Client: The target is the carrier domain of the nonribosomal peptide synthetase aclP from Aspergillus oryzae.

Target sequence: SPMEKLVGDAFRDILQLGKDVALHTHSSFRELGGHSLLQLLLATRISQGVNRQVPLYVVAQHDRIDHLAAAIDSGL

Starting nanobody: QVQLQESGGGLVQAGGSLRLSCAASAANFRLYIMGWYRQAPGKERAAAAAAENPDNAVAADSVKGRFTISRDNAKNTVYLQMNSLKPEDTAVYYCAAYRRSPTGIMYWGQGTQVTVSS

Predicted structure:
């Protein structure tokens, strides 16, 4: 989905993943090397992409691309 | 390897301000994401602020608008400006440094105590 692409691009940007690293809807931020410090940066990057504030707790509670994209789409 | 030394903690009354500093010994300091974590009594250590670079810095929801992280790459130093302090901000504050890599390691300072009295 468009939101999943936005979230995936944010994962790639924050984690500095090469374009050869495959991302899937079930890809996990923590399994890809994420942690709480990077989650702060991720929340900000996503907020910029959707042009609204996405709270840190939303990012922390929805670790997979698909779950986080759905949460953002639902207005969280 | 990275060594981090915090300073600027202390006792302050509610509503007051403090500025924490963290001096880093690191080659290529600019490549590190710098951050501040805090650990309140009986709680887990939690990220309070992060600065990827001087222009990309953010604070956690709980302190947004009151705390500001900044960094000076020329001085290998990161700061946490804490305004409008509340008793719930009482914690040990830790400086952290992280360089992205497949085997990335988080480096920690020893912490500095901040106590906010009512």

Consultant: All structures and binding outcomes here are computed from models of the interface rather than measured.

Client: Numbering each chain sequentially, the binder's Gly35 in CDR1 grazes target Leu37. What does G35Y do?

Consultant: The predicted effect is strongly negative, and no reliable pose emerges. A tyrosine ring probably cannot fit where glycine leaves room for that leucine.

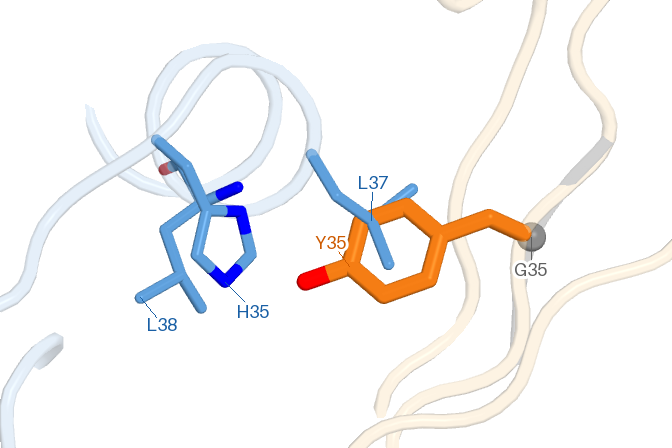
G35Y overlaid on the earlier pose near target His35, Leu37 and Leu38, with the old side chain gray, the new orange and the target blue. In every panel, a dashed line is a polar contact in that particular model; the discussion ignores those that don't recur across predictions.

Client: What about R100K with M106W, in CDR3? Arg100 hydrogen-bonds to the target's Ile14 backbone and rests against Gln16, while Met106 touches Leu37.

Consultant: Predicted affinity is much lower, with no dependable pose. Losing arginine's branched hydrogen-bonding tip or adding tryptophan's bulk could be responsible.

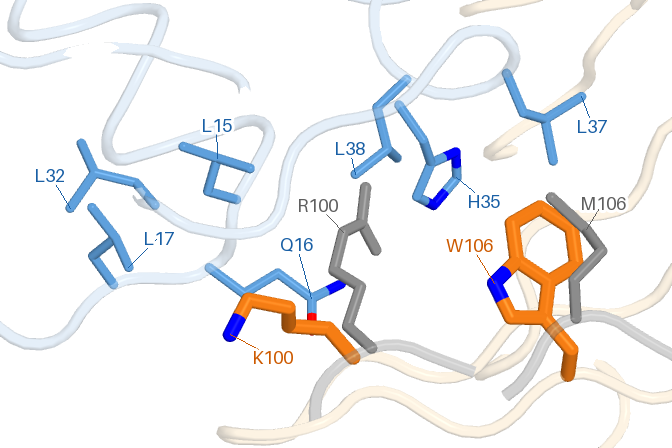
R100K and M106W near target Gln16, His35 and Leu37.

Client: And G35A, at the glycine that skims target Leu37?

Consultant: It ranks lower. Ala35 and the binder's Tyr98 now pack against Leu37, but binder Ala50 loses target Leu37, Leu40 and Leu41. Even a methyl group seems to shift how that helix sits.

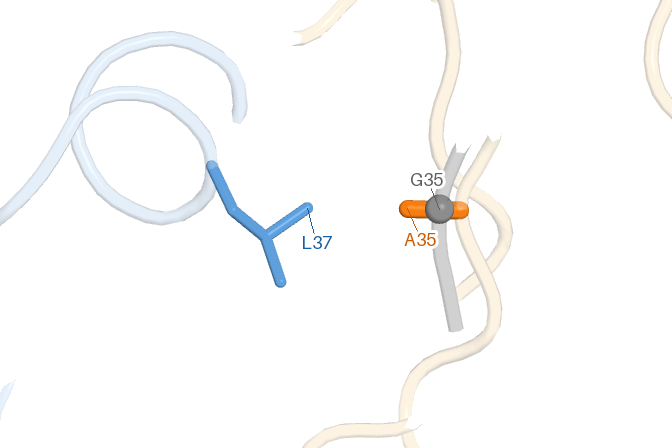
G35A beside target Leu37.

Client: The binder's Ile33 contacts target Leu37 and Leu41, and its Tyr98 contacts His35 and Leu38. How does I33Y with Y98H fare?

Consultant: The pair is predicted to be harmful. Tyr33 hydrogen-bonds to the target's Ile14 backbone and touches Leu38 and Leu41, while His98 hydrogen-bonds to His35. However, Tyr33 leaves Leu37, His98 leaves Leu38, and binder Arg100 loses its Ile14 bond. New polar contacts, including some elsewhere, apparently fail to compensate.

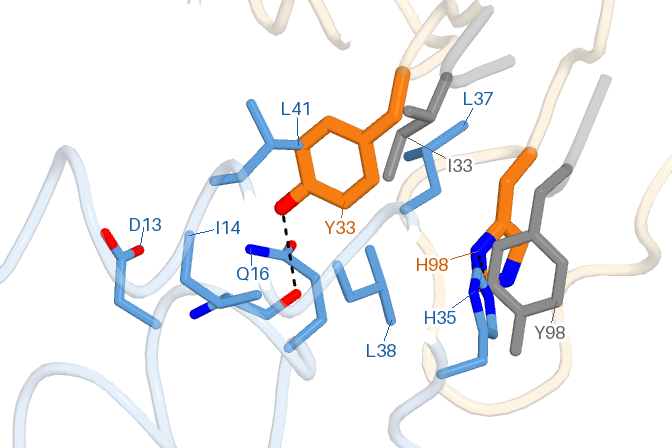
I33Y and Y98H among target Ile14, His35, Leu38 and Leu41.

Client: Suppose G35A, next to target Leu37, comes with V58T? Val58 in CDR2 lies against target Leu40 and Thr44.

Consultant: That candidate ranks far lower. Thr58 keeps both neighbors and hydrogen-bonds to Thr44, while Ala35 only brushes Leu37. The binder's framework Tyr37 loses its hold on target Ser36 and Leu37, which may explain a steeper fall than with G35A alone.

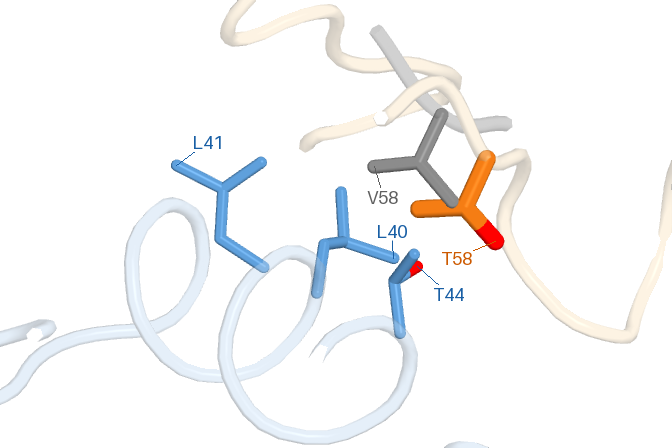
V58T with target Leu40, Leu41 and Thr44.

Client: What happens with Y98Q and R100Q? The tyrosine covers target His35 and Leu38, and the arginine reaches Ile14 and Gln16.

Consultant: Predicted affinity drops sharply, and the pose becomes uncertain. Glutamine supplies neither a ring nor a positive charge, and either loss might matter.

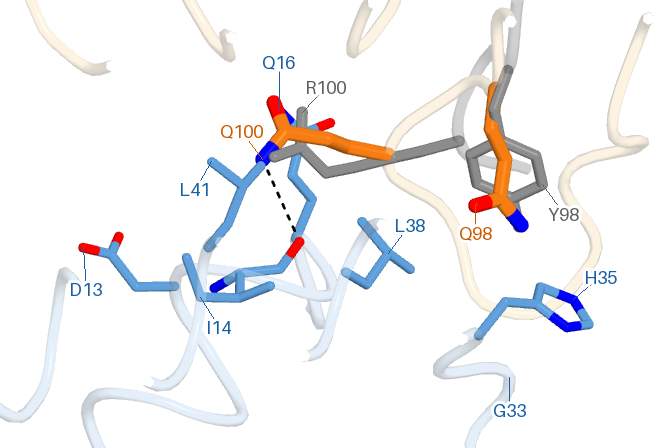
Y98Q and R100Q near target Ile14, Gln16, His35 and Leu38.

Client: How about V58A, at the valine touching target Leu40 and Thr44?

Consultant: The predicted effect is positive, so this becomes the working design. Ala58 packs against Leu40 and Leu41, and the binder's Asp61 gains a hydrogen bond to the target's Tyr57 backbone. A smaller side chain may let the helix settle closer.

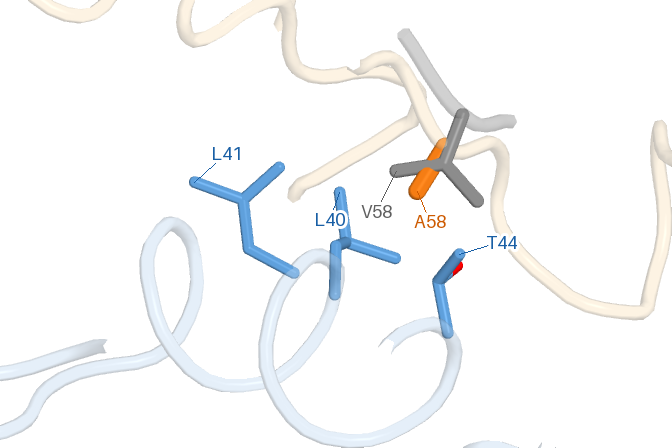
V58A with target Leu40, Leu41 and Thr44.

Client: From there, what about A58M with Y98T? Ala58 meets target Leu40 and Leu41, and Tyr98 meets His35 and Leu38.

Consultant: They are predicted to be very harmful. Met58 trades Leu41 for Thr44, Thr98 keeps only His35, and binder Ala47 loses Leu40. Reduced coverage of the leucines is a plausible cause, though neither swap is isolated.

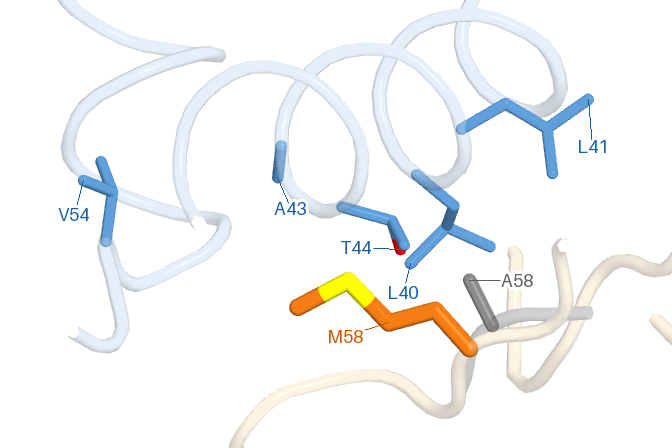
A58M near target Leu40, Leu41 and Thr44.

Client: The binder's Ala57 hardly reaches target Thr44. What if A57T accompanies Y98H, replacing the tyrosine on His35 and Leu38?

Consultant: Predicted affinity is lower. Thr57 stays peripheral, and His98 again bonds to His35 while giving up Leu38. That recurring trade suggests tyrosine's packing is worth more than the hydrogen bond.

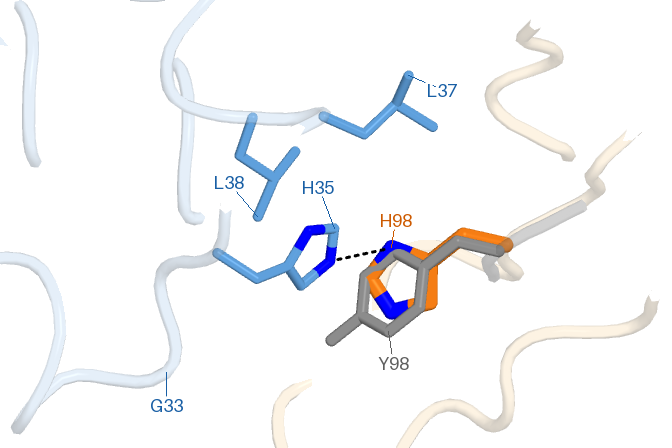
Y98H near target His35, Leu37 and Leu38.

Client: And I33V with N56F? Ile33 sits on target Leu37 and Leu41, while Asn56 in CDR2 just brushes Leu41.

Consultant: This candidate ranks higher, and both swaps join the working design. Val33 keeps both leucines and adds Leu38, which binder Arg100 now touches too. Phe56 spreads across target Ile14, Leu41, Thr44 and Arg45. Burying more nonpolar surface probably helps, but the credit cannot be divided.

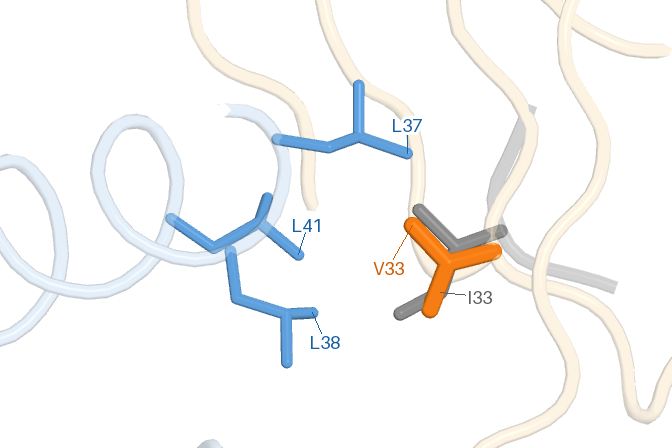
I33V against target Leu37, Leu38 and Leu41.

Client: The binder's Ala59 makes only glancing contact with target Leu40. What does A59P do?

Consultant: Its predicted effect is negative. Pro59 is just as marginal, so the contacts offer no explanation. Proline might strain the binder's backbone.

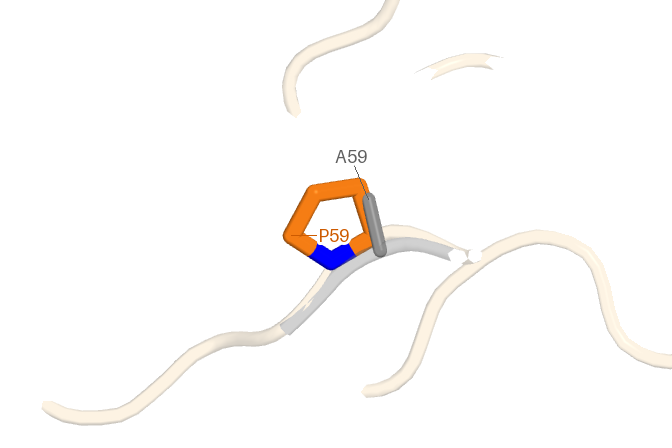
A59P, with no target residue close enough to draw.

Client: What about G35D, at the glycine bordering target Leu37?

Consultant: It ranks much lower and has no trustworthy pose. Aspartate would put both bulk and charge in a seemingly tight spot beside a leucine.

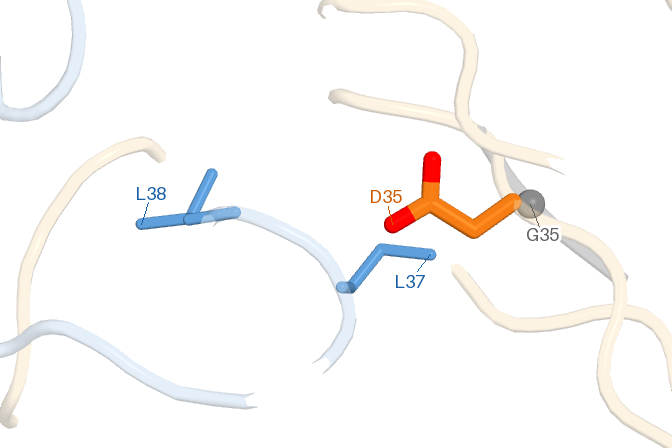
G35D overlaid on the earlier pose near target Leu37 and Leu38.

Client: Ala50 in CDR2 nestles among target Leu37, Leu40 and Leu41, and Tyr98 still covers His35 and Leu38. How do A50I and Y98R fare?

Consultant: Together they are predicted to be severely harmful, leaving no convincing pose. Isoleucine could crowd the leucines, and arginine may replace the ring poorly.

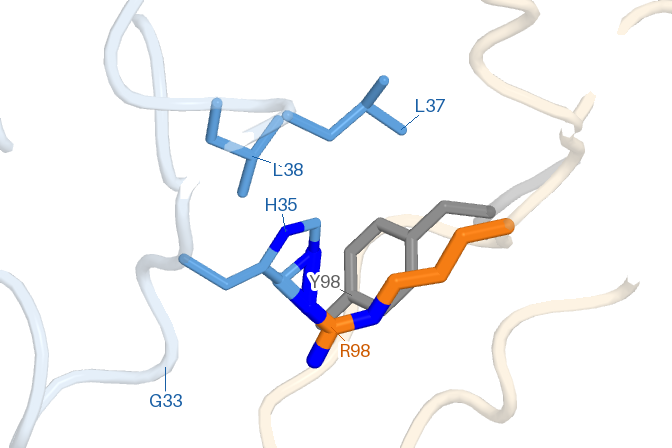
Y98R near target His35, Leu37 and Leu38.

Client: And G35S with R100K? Gly35 skirts target Leu37, while Arg100 bonds to the Ile14 backbone and contacts Leu15, Gln16 and Leu38.

Consultant: The predicted effect is large and negative. Ser35 presses on Leu37, and Lys100 retains only Gln16. Binder Ala47, Ala50 and Met106 lose target Ser36, Leu40 and His35, respectively. Both crowding and weaker loop anchoring could contribute.

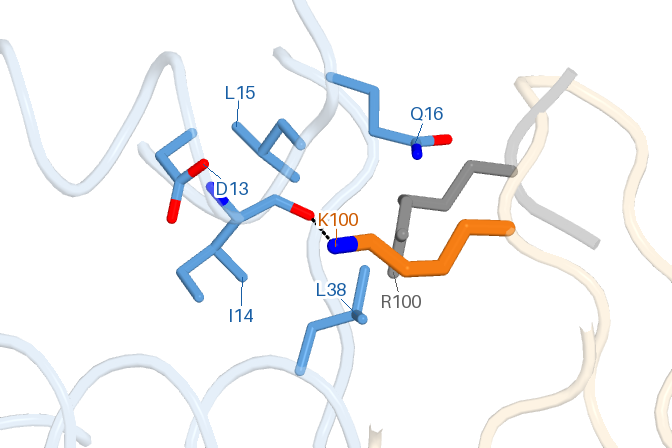
R100K near target Ile14, Leu15, Gln16 and Leu38.

Client: What does A50L do alone, where alanine meets target Leu37, Leu40 and Leu41?

Consultant: Predicted affinity is far lower, without a credible pose. Leucine suits these neighbors chemically, so size is the likely problem, as it may be with isoleucine.

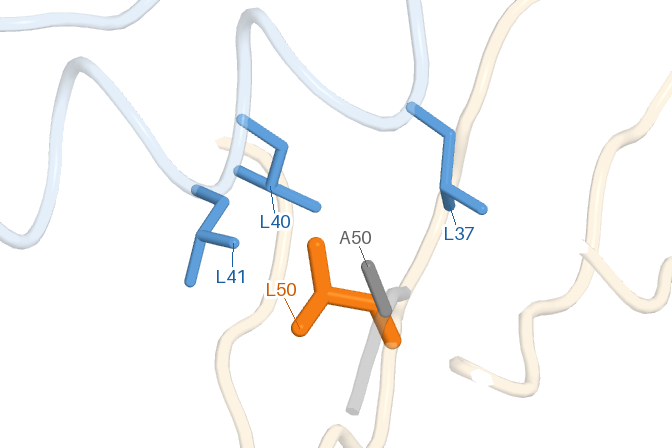
A50L beside target Leu37, Leu40 and Leu41.

Client: How about F56V with Y98R? Phe56 spans target Ile14, Leu41, Thr44 and Arg45, and Tyr98 lies on His35 and Leu38.

Consultant: The candidate ranks far lower, and its placement is unresolved. Removing both rings probably sacrifices broad packing, though the damage cannot be assigned to either one.

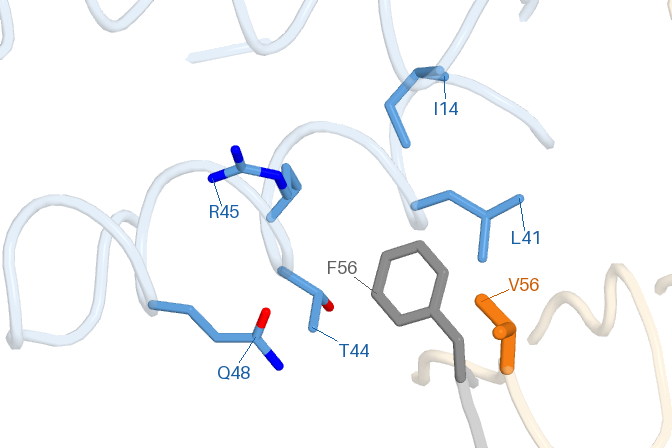
F56V near target Ile14, Leu41, Thr44 and Arg45.

Client: What about E52K with A59V, in CDR2? Glu52 now only skims target Gln16 and Leu41, and Ala59 grazes Leu40.

Consultant: The pair is predicted to be helpful, and both enter the working design. Lys52 forms a salt bridge with target Asp13 and packs against Leu41, while Val59 stays marginal. Binder Arg100 exchanges Ile14 and Leu38 for Leu17 and a backbone bond to Leu32. Charge complementarity is a plausible reason, although Val59 may contribute.

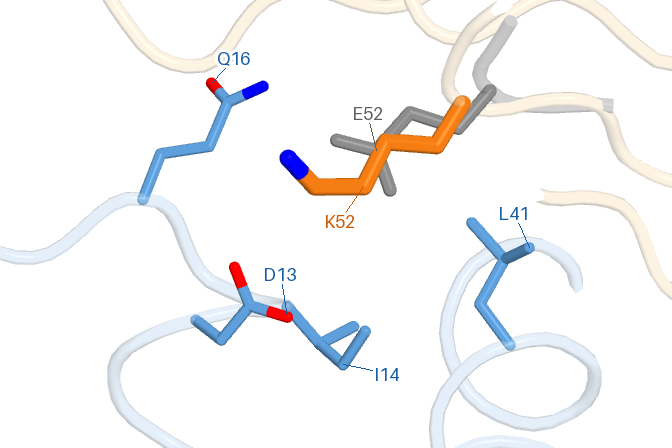
E52K near target Asp13, Ile14, Gln16 and Leu41.

Client: Which design is best overall?

Consultant: The one carrying I33V, E52K, N56F, V58A and A59V. Its predicted affinity is far higher than the starting nanobody's, and its interface is modeled with confidence.

Its sequence: QVQLQESGGGLVQAGGSLRLSCAASAANFRLYVMGWYRQAPGKERAAAAAAKNPDFAAVADSVKGRFTISRDNAKNTVYLQMNSLKPEDTAVYYCAAYRRSPTGIMYWGQGTQVTVSS

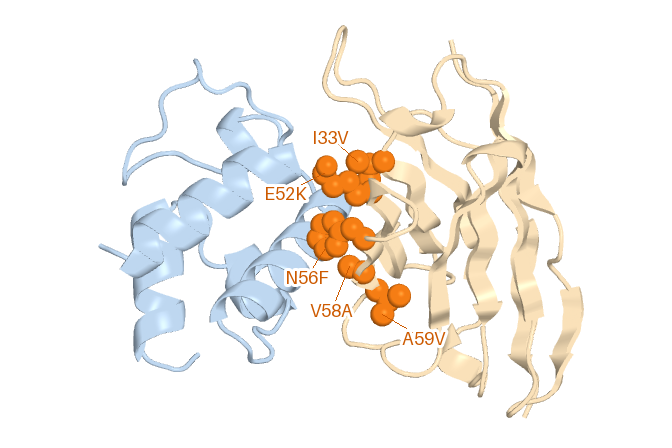
The whole final complex, target pale blue and binder pale orange, with changed side chains as orange spheres.

Client: So what does this target want from a binder?

Consultant: The predictions favor a close nonpolar fit around the target's Leu37, Leu38, Leu40 and Leu41. On the binder, that means glycine at 35, alanine at 50 and 58, and a compact aliphatic residue at 33. Aromatic Phe56 and Tyr98 flank this patch, with Met106 against target His35 and Leu37.

Around it, the favored design has Lys52 pairing with target Asp13 and Arg100 gripping the backbone at Gln16 and Leu32. Framework Tyr37 hydrogen-bonds to target Ser36 and Leu37, Asp61 to Leu56, and Lys64 to Gln53, though these three are never varied.

The predictions argue against enlarging binder positions 35 or 50, placing proline at 59, or trading leucine packing for hydrogen bonds. They also discourage replacing Tyr98 or Arg100, although that evidence comes entirely from paired swaps.